The target is ThiS, a small sulfur carrier protein from Gammaproteobacteria.

Target sequence: MEVLVNGETKQVSSDTLQSLLKELAFEGDFAVAVNSEFVPRSLYAEQAIQSGDQIDVLSPIAGG

Starting antibody Fv: VH: EVQLVESGAEVKKPGSSVKVSCKASGYTSGILVIHWVRQAPGQGLEWMGGIIVQIEAAYYAQKFQGRVTITADESTSTAYMELSSLRSEDTAVYYCARLEFPGPYALDVWGQGTTVTVSS VL: QSALTQPASVSGSLGQSVTISCTGTSSDVGGSGKISWYQQHPGKAPNLMIYETTRQSGVSNRFSGSKSGNTASLTISGLQAEDEADYYCSSLDSNLRVVFGGGTKLTVL

In silico complex, binder last:
Amino acid sequence: MEVLVNGETKQVSSDTLQSLLKELAFEGDFAVAVNSEFVPRSLYAEQAIQSGDQIDVLSPIAGG
Amino acid sequence: EVQLVESGAEVKKPGSSVKVSCKASGYTSGILVIHWVRQAPGQGLEWMGGIIVQIEAAYYAQKFQGRVTITADESTSTAYMELSSLRSEDTAVYYCARLEFPGPYALDVWGQGTTVTVSS
Amino acid sequence: QSALTQPASVSGSLGQSVTISCTGTSSDVGGSGKISWYQQHPGKAPNLMIYETTRQSGVSNRFSGSKSGNTASLTISGLQAEDEADYYCSSLDSNLRVVFGGGTKLTVL
């Protein structure tokens, strides 16, 4: 299926947010919204992903 | 409408610390991202760092690493910036600004600025 | 540390057009970096005008933004007296880090 991730079109095979984040290799601390709604980490496995969904991932990396 | 209100002006001596607060109101998103930007008199804008309030994830410009600490209290929608070992060149206006999320990813709402004066 | 280069000043007459440039690296401007433009009047906080090429709500259509190669540009047409201000570009990377240009003072003659 096709989704938008941080404004970019991605072809993905996952149908939950948890599996999608693993498929796209997001690691560490991050915050996620699906269709402009914040999804807490405890709900990642239950959040369904559908074709055309907009997924925003904020992943700050500590650095200098 | 989203508003950011900063704490009042500060006069500090060299070697001390200052902690500026930034209280957000009127936002409906479940995520609040606050950045800190300072401006010395007659100078340009200088990014210091930011924080994703809901996950308490702070990040810093390399120049300020080790001197700045950015924290937040989600229950009051307030972010804090603490700058230590103050010098006269830290005299500036300190702004907080919201990074819009979800996008566009820009600093769309700014606090009124907090003037910090460092003098002996 | 990345830097965005802006001219220190630009000027134009009432009713004319001016363009303010913002030049960086391909990662800051030409790649994944997201460019924004801010207007700042004396004694005031900066005000977001443009994200990439999109004007913010309430911003006059006299303001436009563009990118070509490693240069972003802010164009102000139909100059008015209230356009006299400092203008900053910024680049935001995917790790939420920001860099500002040095700023450009616009004088309206």

The site on ThiS combines strand residues, including Ala31, Val32, Ala33, Asp56 and Leu58, with loops bearing Asp29, Phe30, Ser36, Phe38, Ser59 and Pro60. Binder residues take the prefix H: (heavy chain) or L: (light chain), target residues take none, and numbering is sequential along each chain. All structures and outcomes here are computed, and no binding was measured.

## Candidate 1

What does H:Gly30→Val do in CDR-H1?

Prediction: The ranking is about the same. Glycine only grazes Phe38, while valine rests against Glu37 and Phe38, but the added contact brings no clear benefit.

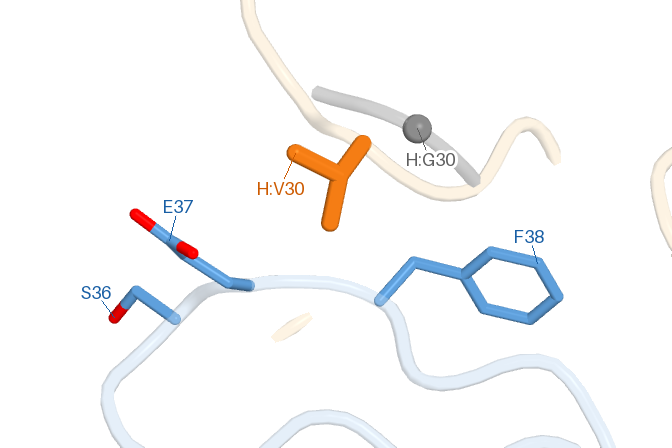
H:Gly30→Val near Ser36, Glu37 and Phe38, with the old side chain gray, the new orange and target residues blue. These views use one predicted model apiece and draw its polar contacts as dashes; only those that persist from model to model count as bonds in the text.

## Candidate 2

How does L:Asn95→Met fare in CDR-L3?

Prediction: Predicted affinity holds steady. Both side chains skim Ser59, Pro60 and Ile61, and the longer methionine adds only a glancing contact with Ala62.

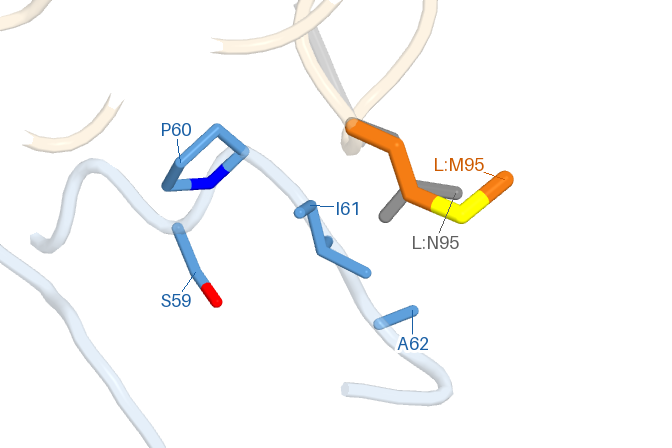
L:Asn95→Met beside Ser59, Pro60, Ile61 and Ala62.

## Candidate 3

What follows from H:Gly30→Asp?

Prediction: The substitution is computed to be neutral. Aspartate lies against Phe38 yet, like valine, offers no advantage over glycine.

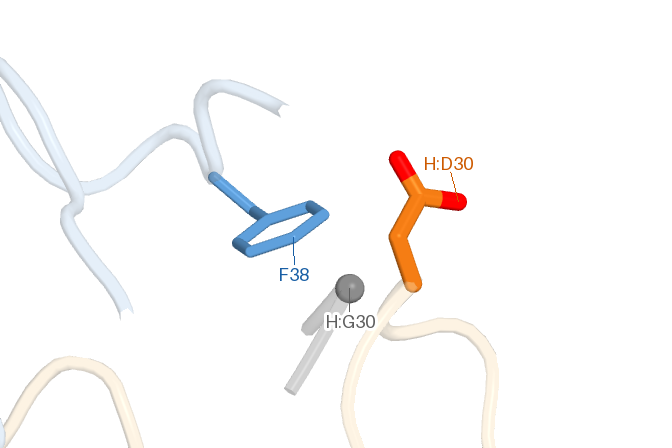
H:Gly30→Asp beside Phe38.

## Candidate 4

How does H:Ile52→Asn in CDR-H2 compare?

Prediction: It ranks worse. Isoleucine packs against Leu58 and Pro60, whereas the variant cannot be placed reliably. A small polar amide probably suits this nonpolar patch poorly.

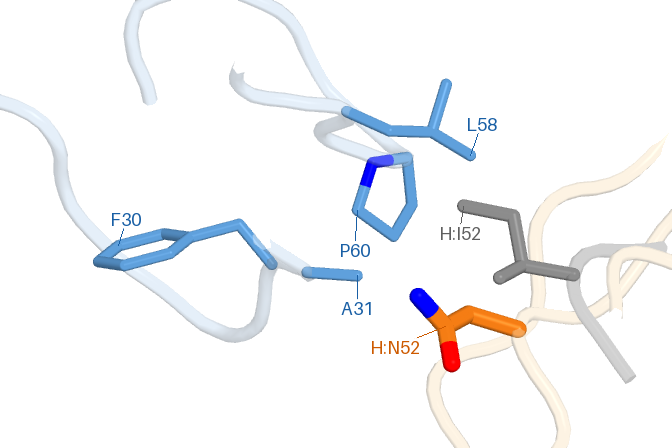
H:Ile52→Asn with Phe30, Ala31, Leu58 and Pro60.

## Candidate 5

What happens with H:Gly30→Ala + H:Ile31→Glu?

Prediction: Predicted affinity decreases. H:Ile31 ordinarily leans on Phe38, but the variant's binding geometry is uncertain. A charge beside that ring may be costly, though the two substitutions are not tested separately.

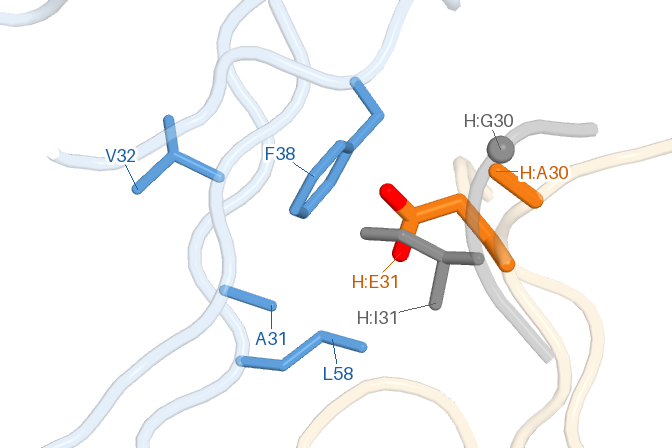
H:Gly30→Ala + H:Ile31→Glu with Ala31, Val32, Phe38 and Leu58.

## Candidate 6

What is the effect of H:Ala57→Leu in CDR-H2?

Prediction: It is a predicted gain and becomes the best design so far. Alanine scarcely reaches Pro60, while leucine packs against both Asp29 and Pro60, and L:Asn95 also settles on Pro60. The longer nonpolar side chain likely fills space between the two target loops.

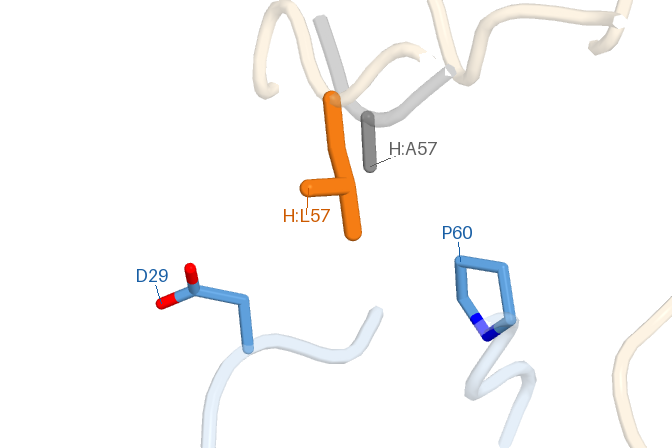
H:Ala57→Leu with Asp29 and Pro60.

## Candidate 7

Does L:Arg97→Leu in CDR-L3 alter the ranking?

Prediction: Hardly, and it is not kept. Arginine brushes Pro60, while leucine has no lasting target contact. A new backbone hydrogen bond between L:Ser94 and Ser59 may offset the Pro60 packing lost by H:Ile52 and L:Asn95.

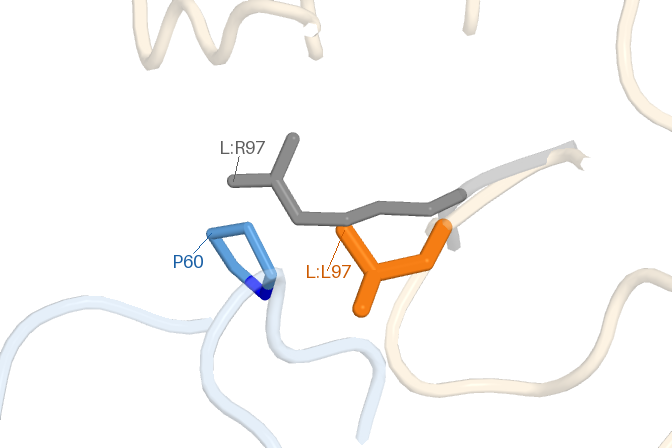
L:Arg97→Leu near Pro60.

## Candidate 8

Where does H:Ile31→Val rank?

Prediction: It is about level with the best design so far, which stays. Valine keeps the Phe38 contact, suggesting that isoleucine's extra carbon is dispensable here. L:Asn95 shifts its packing from Pro60 to Ile61.

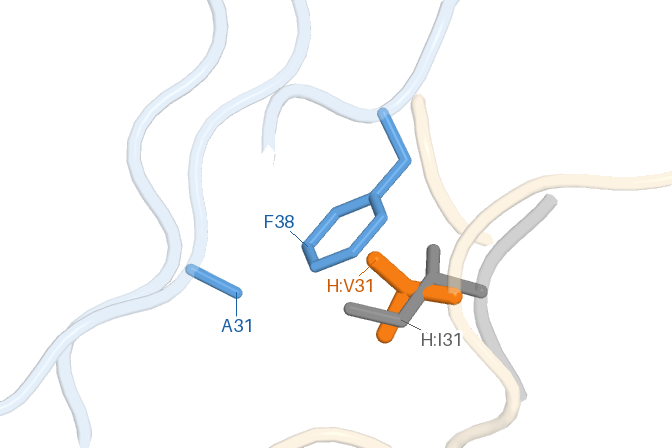
H:Ile31→Val with Ala31 and Phe38.

## Candidate 9

What comes of L:Leu96→Gly in CDR-L3?

Prediction: Expected affinity changes little, so leucine stays. Glycine gives up packing on Leu58 and Pro60, merely grazing the former. New contacts of H:Val33 with Leu58 and H:Phe101 with Val57 may compensate.

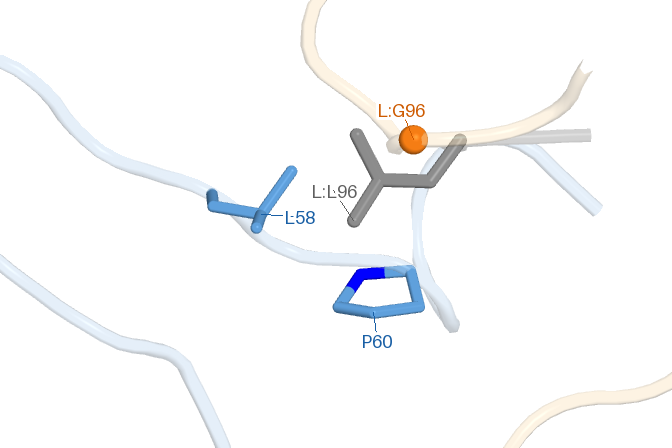
L:Leu96→Gly near Leu58 and Pro60.

## Candidate 10

How does the complex respond to H:Ile52→Tyr + L:Val98→Ala?

Prediction: Predicted affinity increases greatly, and both substitutions carry forward. Tyrosine keeps isoleucine's contacts with Ala31, Leu58 and Pro60 and adds Ser59. Elsewhere, H:Ser29 forms a backbone hydrogen bond with Phe38 and H:Ile31 reaches Val32, while L:Leu96 leaves Leu58 and Pro60.

The broad ring plausibly covers this patch better. Neither L:Val98 nor its replacement steadily touches ThiS, but an indirect effect is possible, so the credit belongs to the pair.

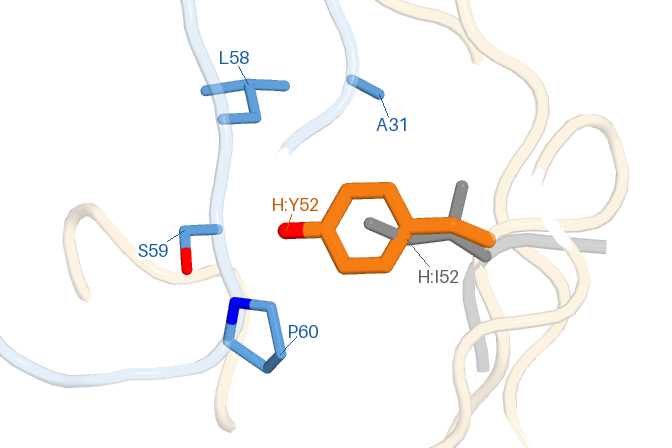
H:Ile52→Tyr with Ala31, Leu58, Ser59 and Pro60.

## Candidate 11

What does H:Ile55→Val do in CDR-H2?

Prediction: It is predicted to stabilize the complex and is kept. Valine retains Ala31 and Phe38 but releases Phe30, which H:Leu57 takes up. H:Tyr52 gains a hydrogen bond to the Ser59 backbone, and H:Pro102 meets Asp56.

In exchange, H:Tyr52 leaves Ala31, L:Asn95 leaves Pro60, and H:Ser29 loses a hydrogen bond to the Ser36 backbone. The smaller side chain may let its neighbors seat more comfortably.

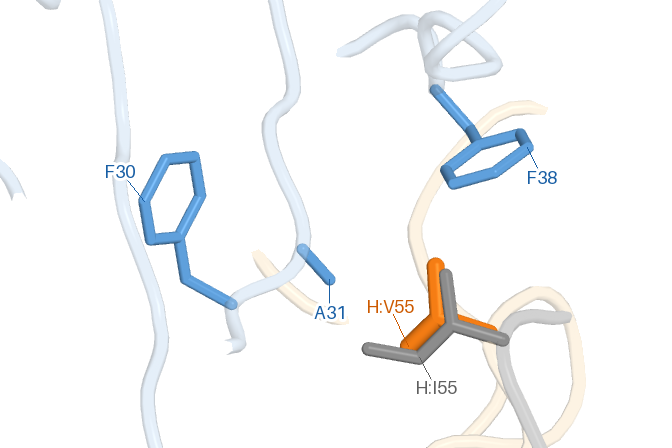
H:Ile55→Val with Phe30, Ala31 and Phe38.

## Candidate 12

How does H:Ser29→Thr + H:Phe101→Tyr fare?

Prediction: The pair is computed to be strongly unfavorable. Threonine preserves the backbone bond to Phe38. In CDR-H3, tyrosine still packs against Asp56 and Leu58 and adds a hydrogen bond to Asp56. However, H:Tyr52 loses its bond to Ser59 and H:Pro102 its contact with Asp56, so the new bond may come at the expense of the surrounding fit.

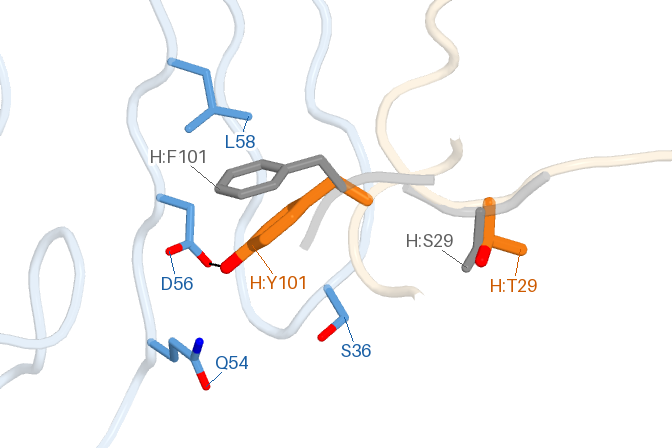
H:Ser29→Thr + H:Phe101→Tyr with Ser36, Gln54, Asp56 and Leu58.

## Candidate 13

What follows from H:Leu99→Gln in CDR-H3?

Prediction: The result is a large predicted loss, with no dependable placement on ThiS. Leucine has no steady target contact, so contacts do not explain this. It may support the loop's shape from within.

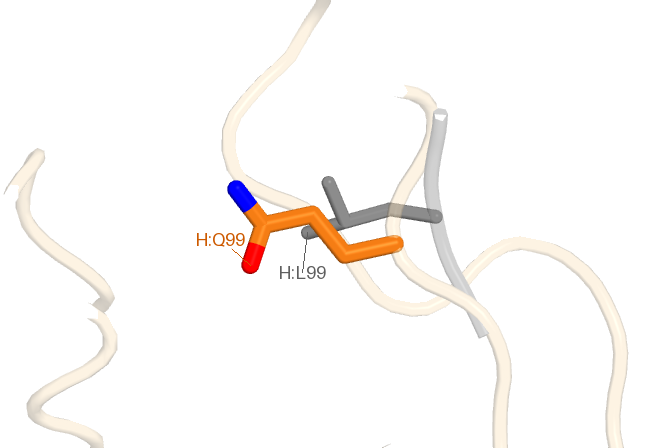
H:Leu99→Gln laid onto the earlier design's pose, with no target residue close enough to draw.

## Candidate 14

Where does H:Gln54→Tyr + H:Tyr59→Ile rank?

Prediction: It ranks far worse. The original CDR-H2 residues rest on Phe38 and Pro60, respectively, and the variant's pose is unresolved. Crowding at Phe38 or loss of the ring against Pro60 could be responsible.

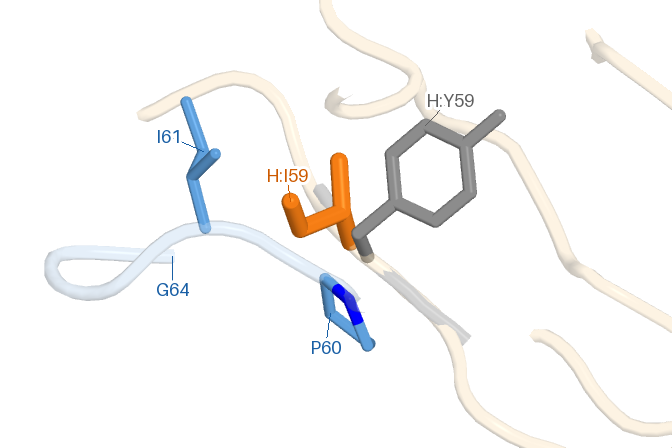
H:Tyr59→Ile laid onto the earlier design's pose, near Pro60, Ile61 and Gly64.

## Candidate 15

What happens with H:Gly30→Ile + H:Leu57→Val?

Prediction: Predicted affinity decreases sharply, and no trustworthy pose emerges. H:Gly30 only brushes Ser36 and Phe38, while H:Leu57 spans Asp29, Phe30 and Pro60. Valine may be too short to bridge those loops, although the bulky isoleucine could also interfere.

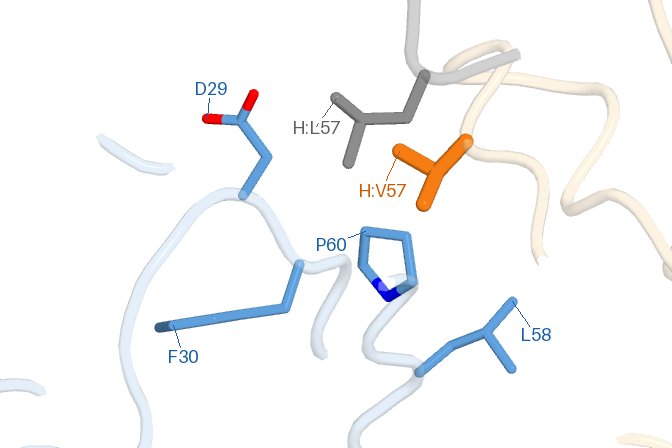
H:Leu57→Val with Asp29, Phe30, Leu58 and Pro60.

## Candidate 16

What is the effect of L:Arg97→Val?

Prediction: It is computed to be unfavorable. Neither residue holds a target contact in this design, suggesting an indirect effect. H:Phe101 and H:Pro102 both lose their packing on Asp56, though H:Ser29 regains its bond to the Ser36 backbone.

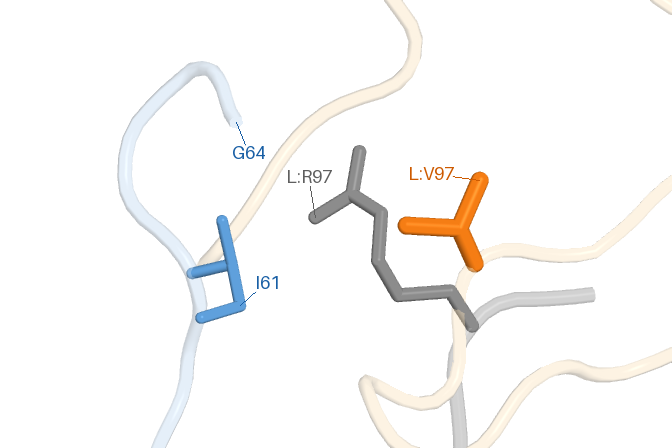
L:Arg97→Val with Ile61 and Gly64.

## Candidate 17

How does H:Leu57→Val + H:Pro102→Gln compare?

Prediction: It is predicted to destabilize the complex severely, leaving the new contacts uncertain. Proline sits against Ser36 and Asp56 and may stiffen CDR-H3. Shortening H:Leu57 is again a suspect, but that substitution is never tested alone.

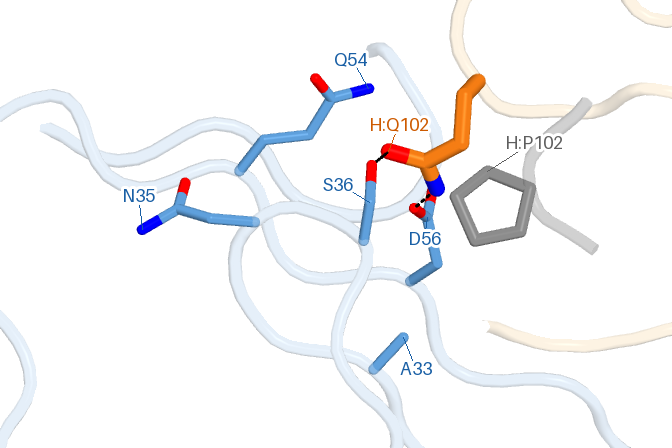
H:Pro102→Gln with Ala33, Asn35, Ser36, Gln54 and Asp56.

## Candidate 18

What comes of H:Gln54→Val + H:Leu57→Lys?

Prediction: This candidate ranks much worse and cannot be positioned with confidence. Valine replaces a residue resting on Phe38. Lysine could in principle pair with Asp29, but its charge may be ill suited to leucine's other partners, Phe30 and Pro60. Either substitution could cause the loss.

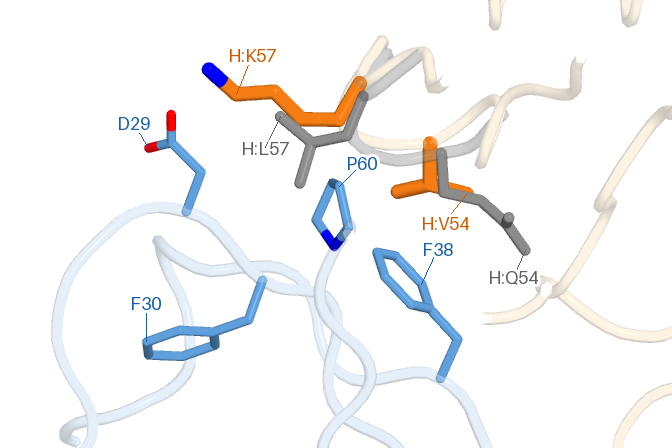
H:Gln54→Val + H:Leu57→Lys laid onto the earlier design's pose, with Asp29, Phe30, Phe38 and Pro60.

## The best design overall

Candidate 11 ranks best, far above the start, and its predicted interface is confident. It carries H:Ile52→Tyr + H:Ile55→Val + H:Ala57→Leu + L:Val98→Ala.

Final sequence: VH: EVQLVESGAEVKKPGSSVKVSCKASGYTSGILVIHWVRQAPGQGLEWMGGIYVQVELAYYAQKFQGRVTITADESTSTAYMELSSLRSEDTAVYYCARLEFPGPYALDVWGQGTTVTVSS VL: QSALTQPASVSGSLGQSVTISCTGTSSDVGGSGKISWYQQHPGKAPNLMIYETTRQSGVSNRFSGSKSGNTASLTISGLQAEDEADYYCSSLDSNLRAVFGGGTKLTVL

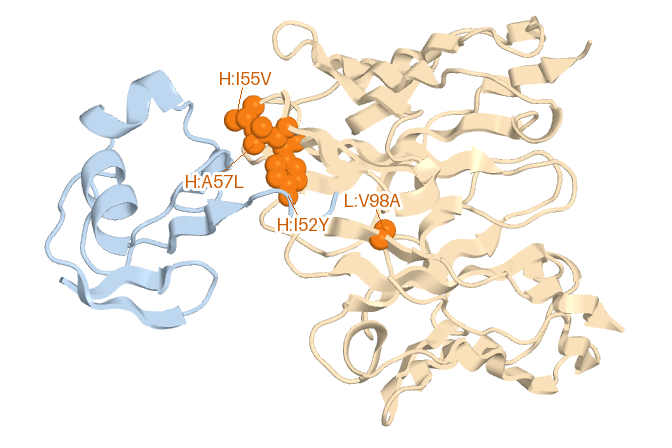
The final complex, with ThiS pale blue, the binder pale orange and side chains that differ from the start as orange spheres.

## What ThiS wants from a binder

The predictions favor a largely nonpolar interface carried by the heavy chain, with each side chain sized to its place. In CDR-H2, that means leucine at H:57 to span Asp29, Phe30 and Pro60, and compact valine at H:55 against Ala31 and Phe38. Tyrosine at H:52, favored together with L:Ala98, covers Leu58 and Pro60 and bonds to the Ser59 backbone.

They also favor keeping H:Gln54 on Phe38, H:Tyr59 on Pro60, and H:Phe101 and H:Pro102 around Asp56. In CDR-H1, a branched nonpolar residue at H:31 covers the strands, while the H:Ser29 backbone pairs with Phe38.

The modelled losses argue against polar amides at H:52 and H:99 and valine at L:97. Less certainly, because they come from paired substitutions, they discourage charge at H:31 or H:57, shortening H:Leu57 and adding a hydroxyl to H:Phe101. Extra contact alone, as at H:30, is not enough for a predicted gain.